Our target was the RNA 2',3'-cyclic phosphodiesterase from Planctomycetota.

Target sequence: MIPYQQTLRLFVAVELSPGVRRKLMDAQRRLAPECPDVRWTREDALHLTVRFIGDAPVGQVEALAKALTAQAREVEPVDLRVEGLGCFPAAGRVRVIWAGAEEETGDLARLAENVDRALAELGYPSDGKPFRPHITLGRLKEDRSGGAVRRAVEGAAFRGGVEGVDELVLMASDLSSRGPRYSVISHHALGEIE

Starting minibinder sequence: MSEEEREYRRFVKFAENFIEALENGKEYDEERALDYAMYFDEEILKFAPTGDEEKLLRIMLRFAGAAPKYFSEEELEDMLEYFMRKLEARHQ

All the structures and outcomes here are model predictions, and none has been tested experimentally.

The first trial combined R32E and E77Q. The binder's R32, on helix 2, lay against target F52, while E77, on helix 4, had no steady target contact. Introducing the pair raised the predicted affinity, and this became the baseline. E32 kept F52 and formed a salt bridge with target R9, while Q77 stayed out of contact. An acid plausibly suited that arginine better, though neither mutation was tested alone.

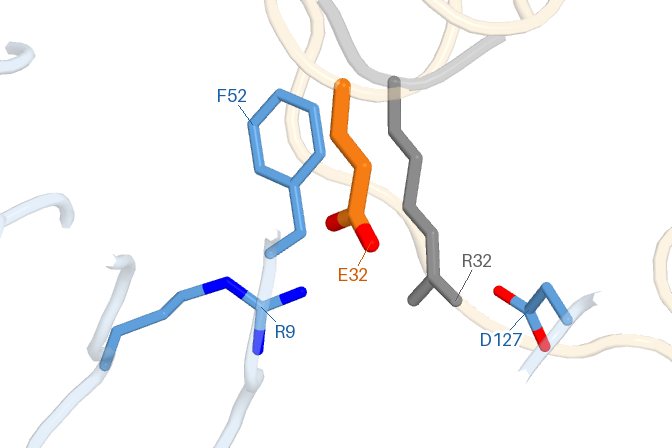
R32E with target R9, F52 and D127; in these close-ups the old side chain is gray, the new one orange and the target's residues blue. These views use one predicted model apiece and draw its polar contacts as dashes; the text counts only contacts that most of the models share.

Next came D78E, on helix 4. The aspartate touched target G92 and held target R93 by a salt bridge and a backbone hydrogen bond. The predicted affinity roughly equaled the baseline's, so we kept D78. Glutamate preserved all three interactions, suggesting room for either acid.

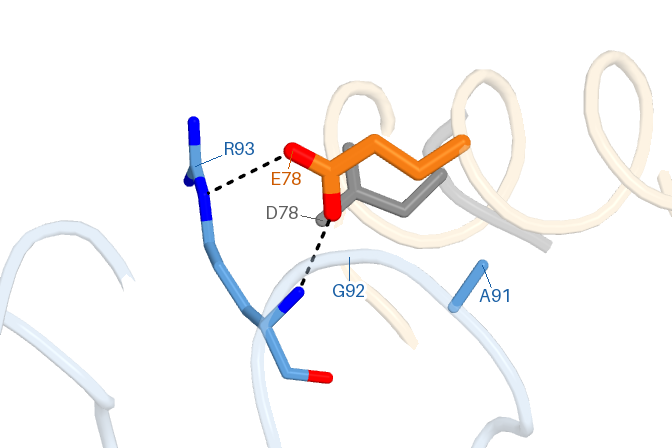
D78E beside target A91, G92 and R93.

Now consider M38F, on helix 2, where methionine nestled against target F88, W98 and H134. This binder was predicted to bind more weakly than the baseline and was dropped. Phenylalanine kept those partners and reached target R132, but neighboring binder Y39 lost its hydrogen bond to the backbone of target P130. The rigid ring may have fitted less comfortably than a flexible chain.

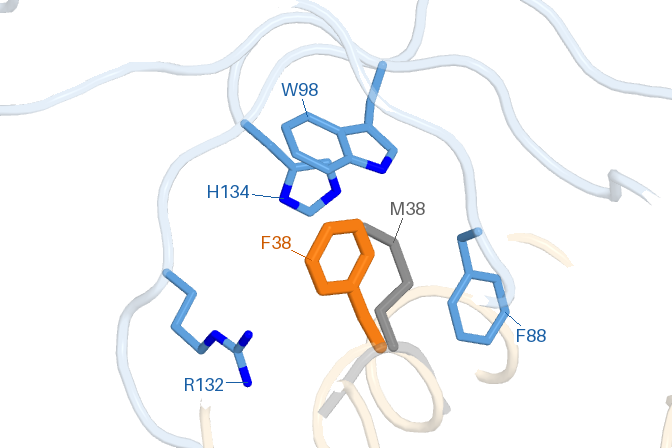
M38F among target F88, W98, R132 and H134.

The following trial paired M38A, at that same aromatic patch, with Y82V, replacing a helix 4 tyrosine that rested on target A90 and A91. Benchmarked against the baseline, the variant ranked lower for predicted binding and was set aside. Alanine reached only F88, and valine only A91. Lost packing was a likely cause, but we could not apportion it between the two.

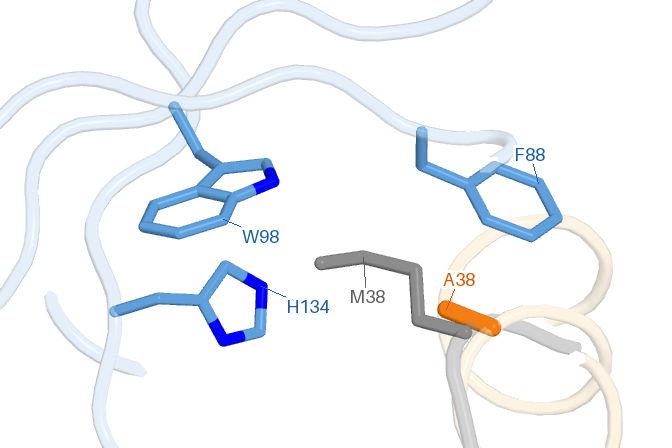
M38A with target F88, W98 and H134.

That brings us to D29P, in the loop just before helix 2. The aspartate formed a salt bridge with target R9 and touched target L175. With proline in place, the target was predicted to be engaged far better, giving us a new baseline. Proline packed against both residues. Its ring may have steadied the start of the helix, and with binder E32 also available to R9, the old salt bridge was perhaps expendable.

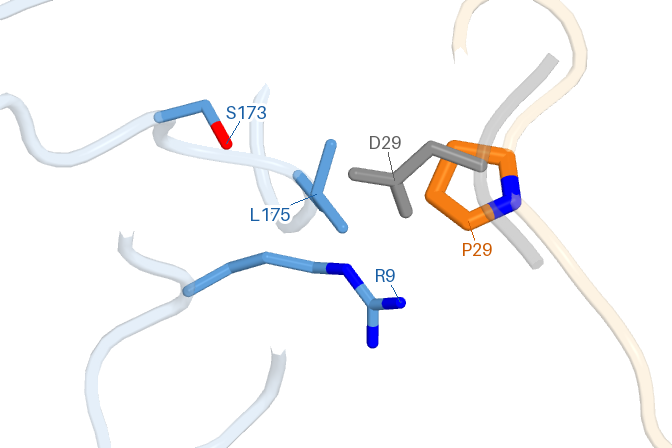
D29P near target R9, S173 and L175.

We returned to the binder's contact with target G92 and R93 with D78L. Given this mutation, the binder was expected to bind worse, so aspartate stayed. Leucine only grazed G92 and lost the salt bridge to R93. Since glutamate had been tolerated, the negative charge was probably what mattered.

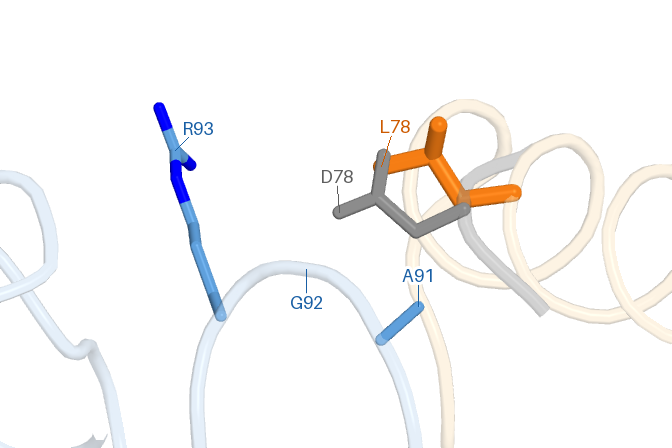
D78L beside target A91, G92 and R93.

Then came F11Y with D41I. On helix 1, F11 touched target P130 and R132; on helix 2, D41 lay against target F88, P89 and A90, hydrogen bonding to the A90 backbone. Introducing both lowered the predicted affinity, and neither was kept. Tyrosine retained only P130, and isoleucine only F88. Isoleucine's side chain cannot hydrogen bond, but binder E42 picked up the bond to A90, and either mutation could have been responsible.

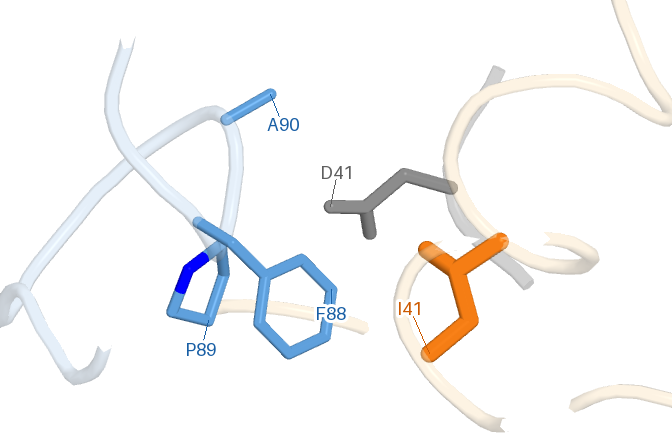
D41I with target F88, P89 and A90.

The next mutation was L34K, on helix 2, where leucine sat against target R95 and V96. The predicted affinity trailed the baseline's by a wide margin, and leucine stayed. No reliable bound arrangement emerged, so there were no new contacts to interpret. A positive charge was plausibly unwelcome beside an arginine and a hydrophobic valine.

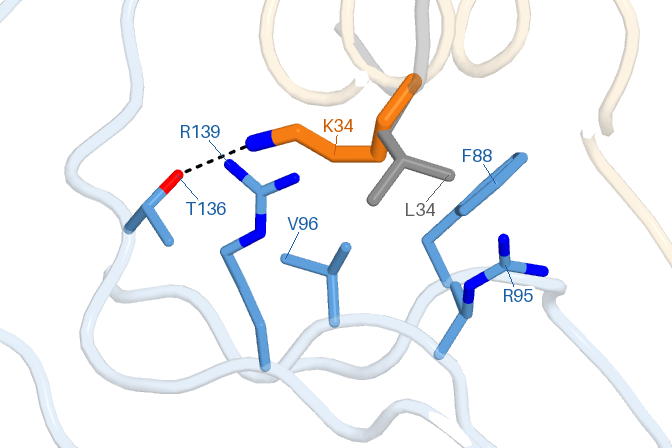
L34K with target F88, R95, V96 and R139.

We then evaluated E30L, replacing a helix 2 glutamate that formed salt bridges with target R39 and R95. This binder was predicted to bind about as strongly as the baseline, which remained unchanged. Leucine lost both bridges and merely brushed R95. Perhaps they had contributed little, as often happens when water competes for charged groups.

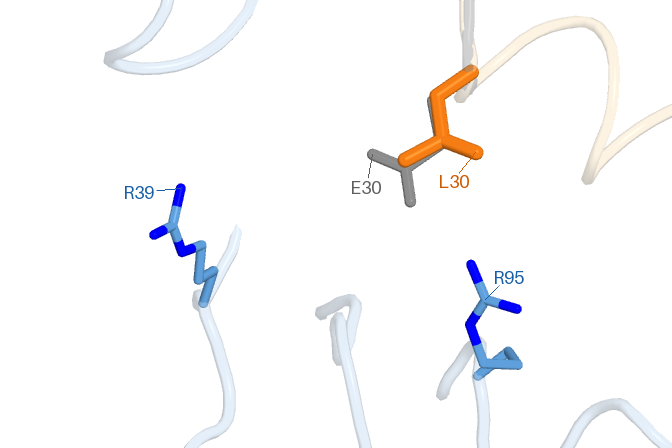
E30L near target R39 and R95.

Further along helix 2 came Y36N. The tyrosine lay against target F52, D127 and K129 and hydrogen bonded to D127. The variant ranked about level with the baseline for predicted binding and was not adopted. Asparagine traded those contacts for a hydrogen bond to K129, suggesting that the ring was dispensable.

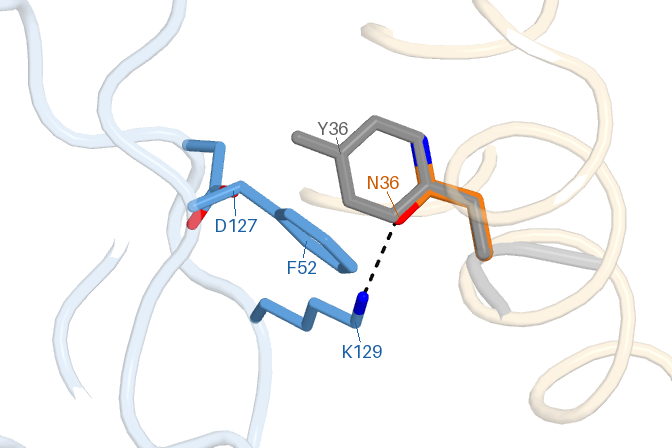
Y36N with target F52, D127 and K129.

Another trial joined F14V and M38Y. F14, on helix 1, touched target G128, K129 and P130, while M38 occupied the patch of target F88, W98 and H134. With both mutations in place, predicted engagement was far worse, and we kept the baseline. Valine lost P130. Tyrosine retained methionine's partners, but binder L34 lost target V96, and binder D35 lost its hydrogen bond to H134. Crowding by the ring would fit the M38F result, although F14V may have contributed.

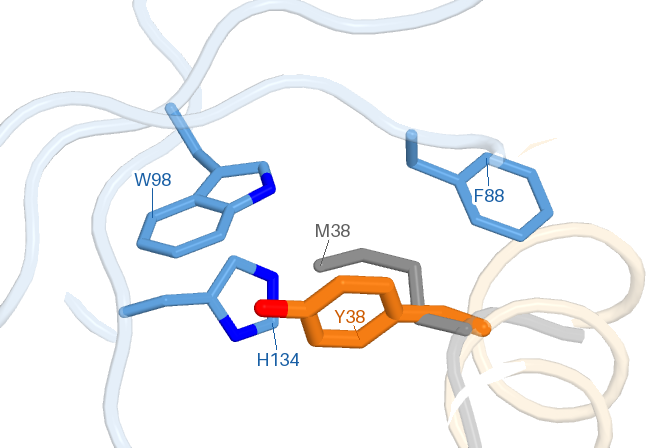
M38Y among target F88, W98 and H134.

With L34W, we revisited the leucine against target R95 and V96. Given tryptophan, the binder was expected to bind far worse, and the mutation was discarded. The ring kept both partners and reached target R139, but binder E30 and E75 each lost an interaction with R95. Its bulk may have disturbed the arrangement around that arginine.

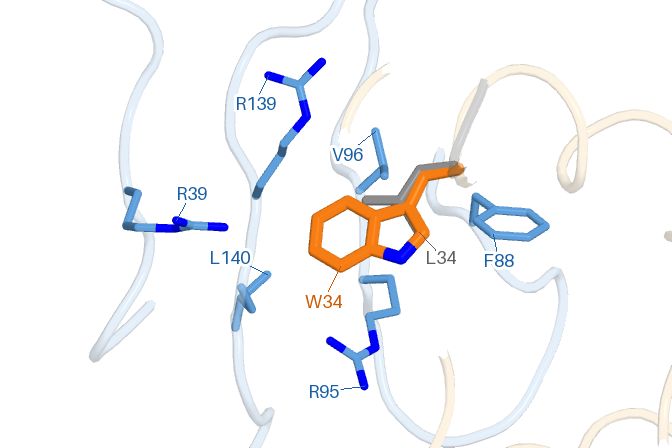
L34W with target F88, R95, V96 and R139.

L34F put a smaller ring against the same two target residues. Introducing it lowered the predicted affinity, though less severely, so leucine again stayed. Phenylalanine kept R95 and V96 and added target F88. Notice that an extra contact did not ensure a better design: this site seemed to prefer leucine's size and shape.

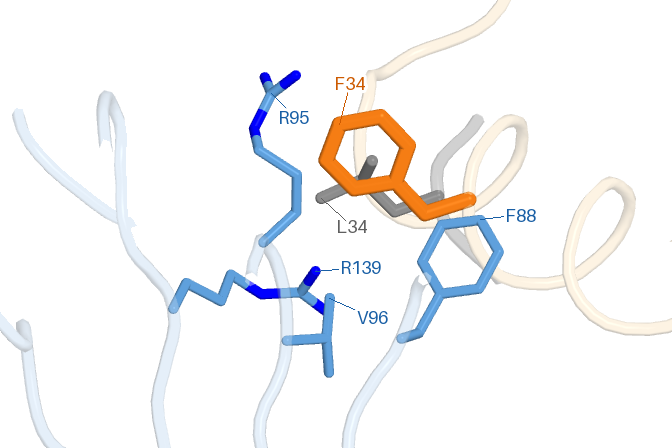
L34F with target F88, R95, V96 and R139.

Next was Y70F, at a binder loop residue that hydrogen bonded to target R95 through its own backbone. The predicted affinity about matched the baseline's, and we retained tyrosine. The bond survived, which made sense because it never involved the hydroxyl.

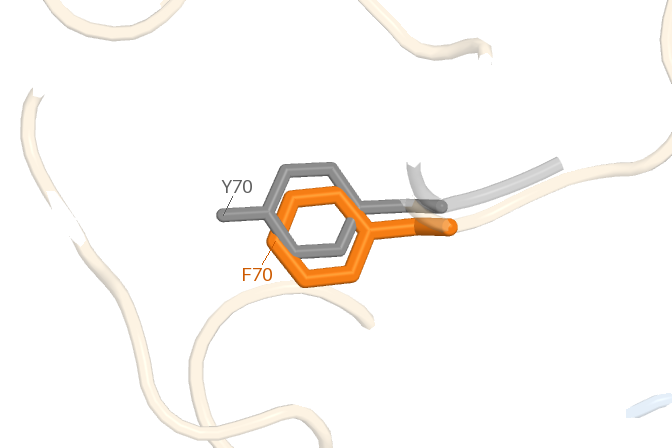
Y70F, with no target residue close enough to be drawn.

We also evaluated D41E, lengthening the acid that touched target F88, P89 and A90 and bonded to the A90 backbone. This binder was predicted to bind more strongly and became the baseline. Glutamate made the same contacts, so these alone did not explain the gain. Elsewhere, binder R10 and E31 gained hydrogen bonds to target G128 and H47, respectively, while some other contacts disappeared. The extra length may have let the binder settle differently.

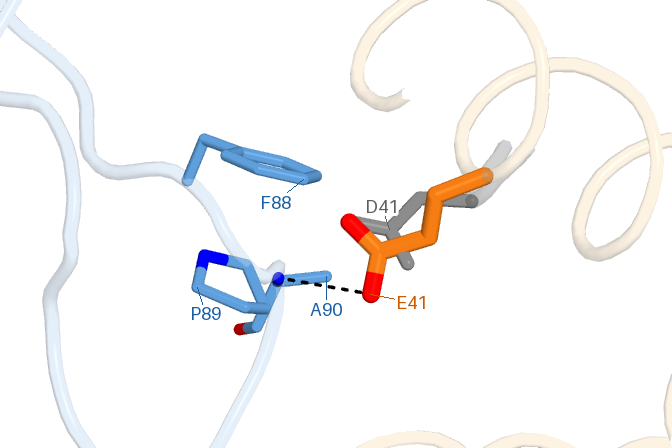
D41E with target F88, P89 and A90.

Then came Y36L, replacing the tyrosine against target F52, D127 and K129. The variant ranked about equally with the baseline for predicted binding, so tyrosine remained. Leucine still touched D127 and K129 but lost F52 and the hydrogen bond to D127. Like asparagine, it suggested a tolerant position.

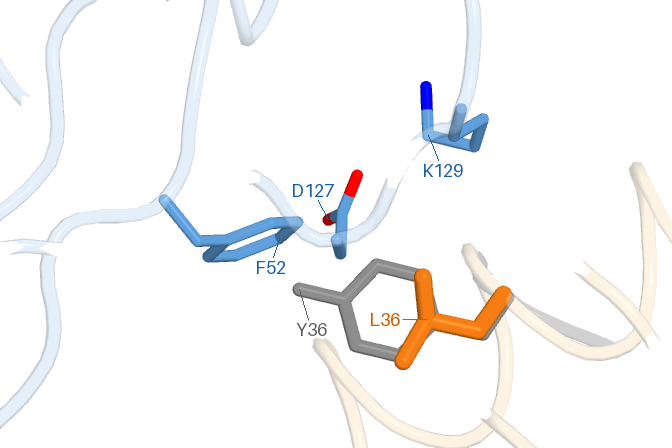
Y36L with target F52, D127 and K129.

The best design overall carried D29P, R32E, D41E and E77Q. It ranked far above the start for predicted binding, with a confidently modelled interface.

Final sequence: MSEEEREYRRFVKFAENFIEALENGKEYPEEEALDYAMYFEEEILKFAPTGDEEKLLRIMLRFAGAAPKYFSEEELQDMLEYFMRKLEARHQ

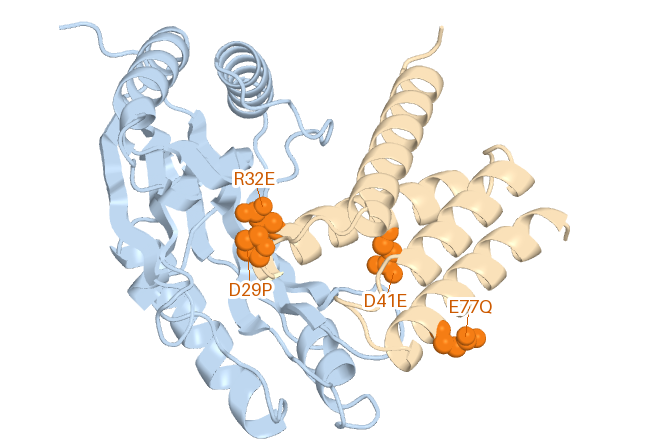
The whole final complex, with the target pale blue, the binder pale orange and the side chains that differ from the start as orange spheres.

So what did this target want? The predictions favored an interface built on helix 2 of the binder, with medium-sized hydrophobic side chains at its center: leucine at 34 against target V96, and methionine at 38 against target F88, W98 and H134. Just ahead of that helix, proline at 29, against target R9 and L175, gave the clearest gain.

Around this core, the predictions favored acids: glutamate at binder position 41 for the target's F88 to A90 stretch, either acid at 78 for target R93, and probably glutamate at 32 for target R9, although that arrived together with E77Q. Binder positions 30, 36 and 70 tolerated the substitutions tried.

The things to avoid were lysine or aromatic rings at 34, a ring at 38, and leucine in place of the acid at 78. Alanine at 38 and isoleucine at 41 also looked unpromising, but each was tested only alongside another mutation.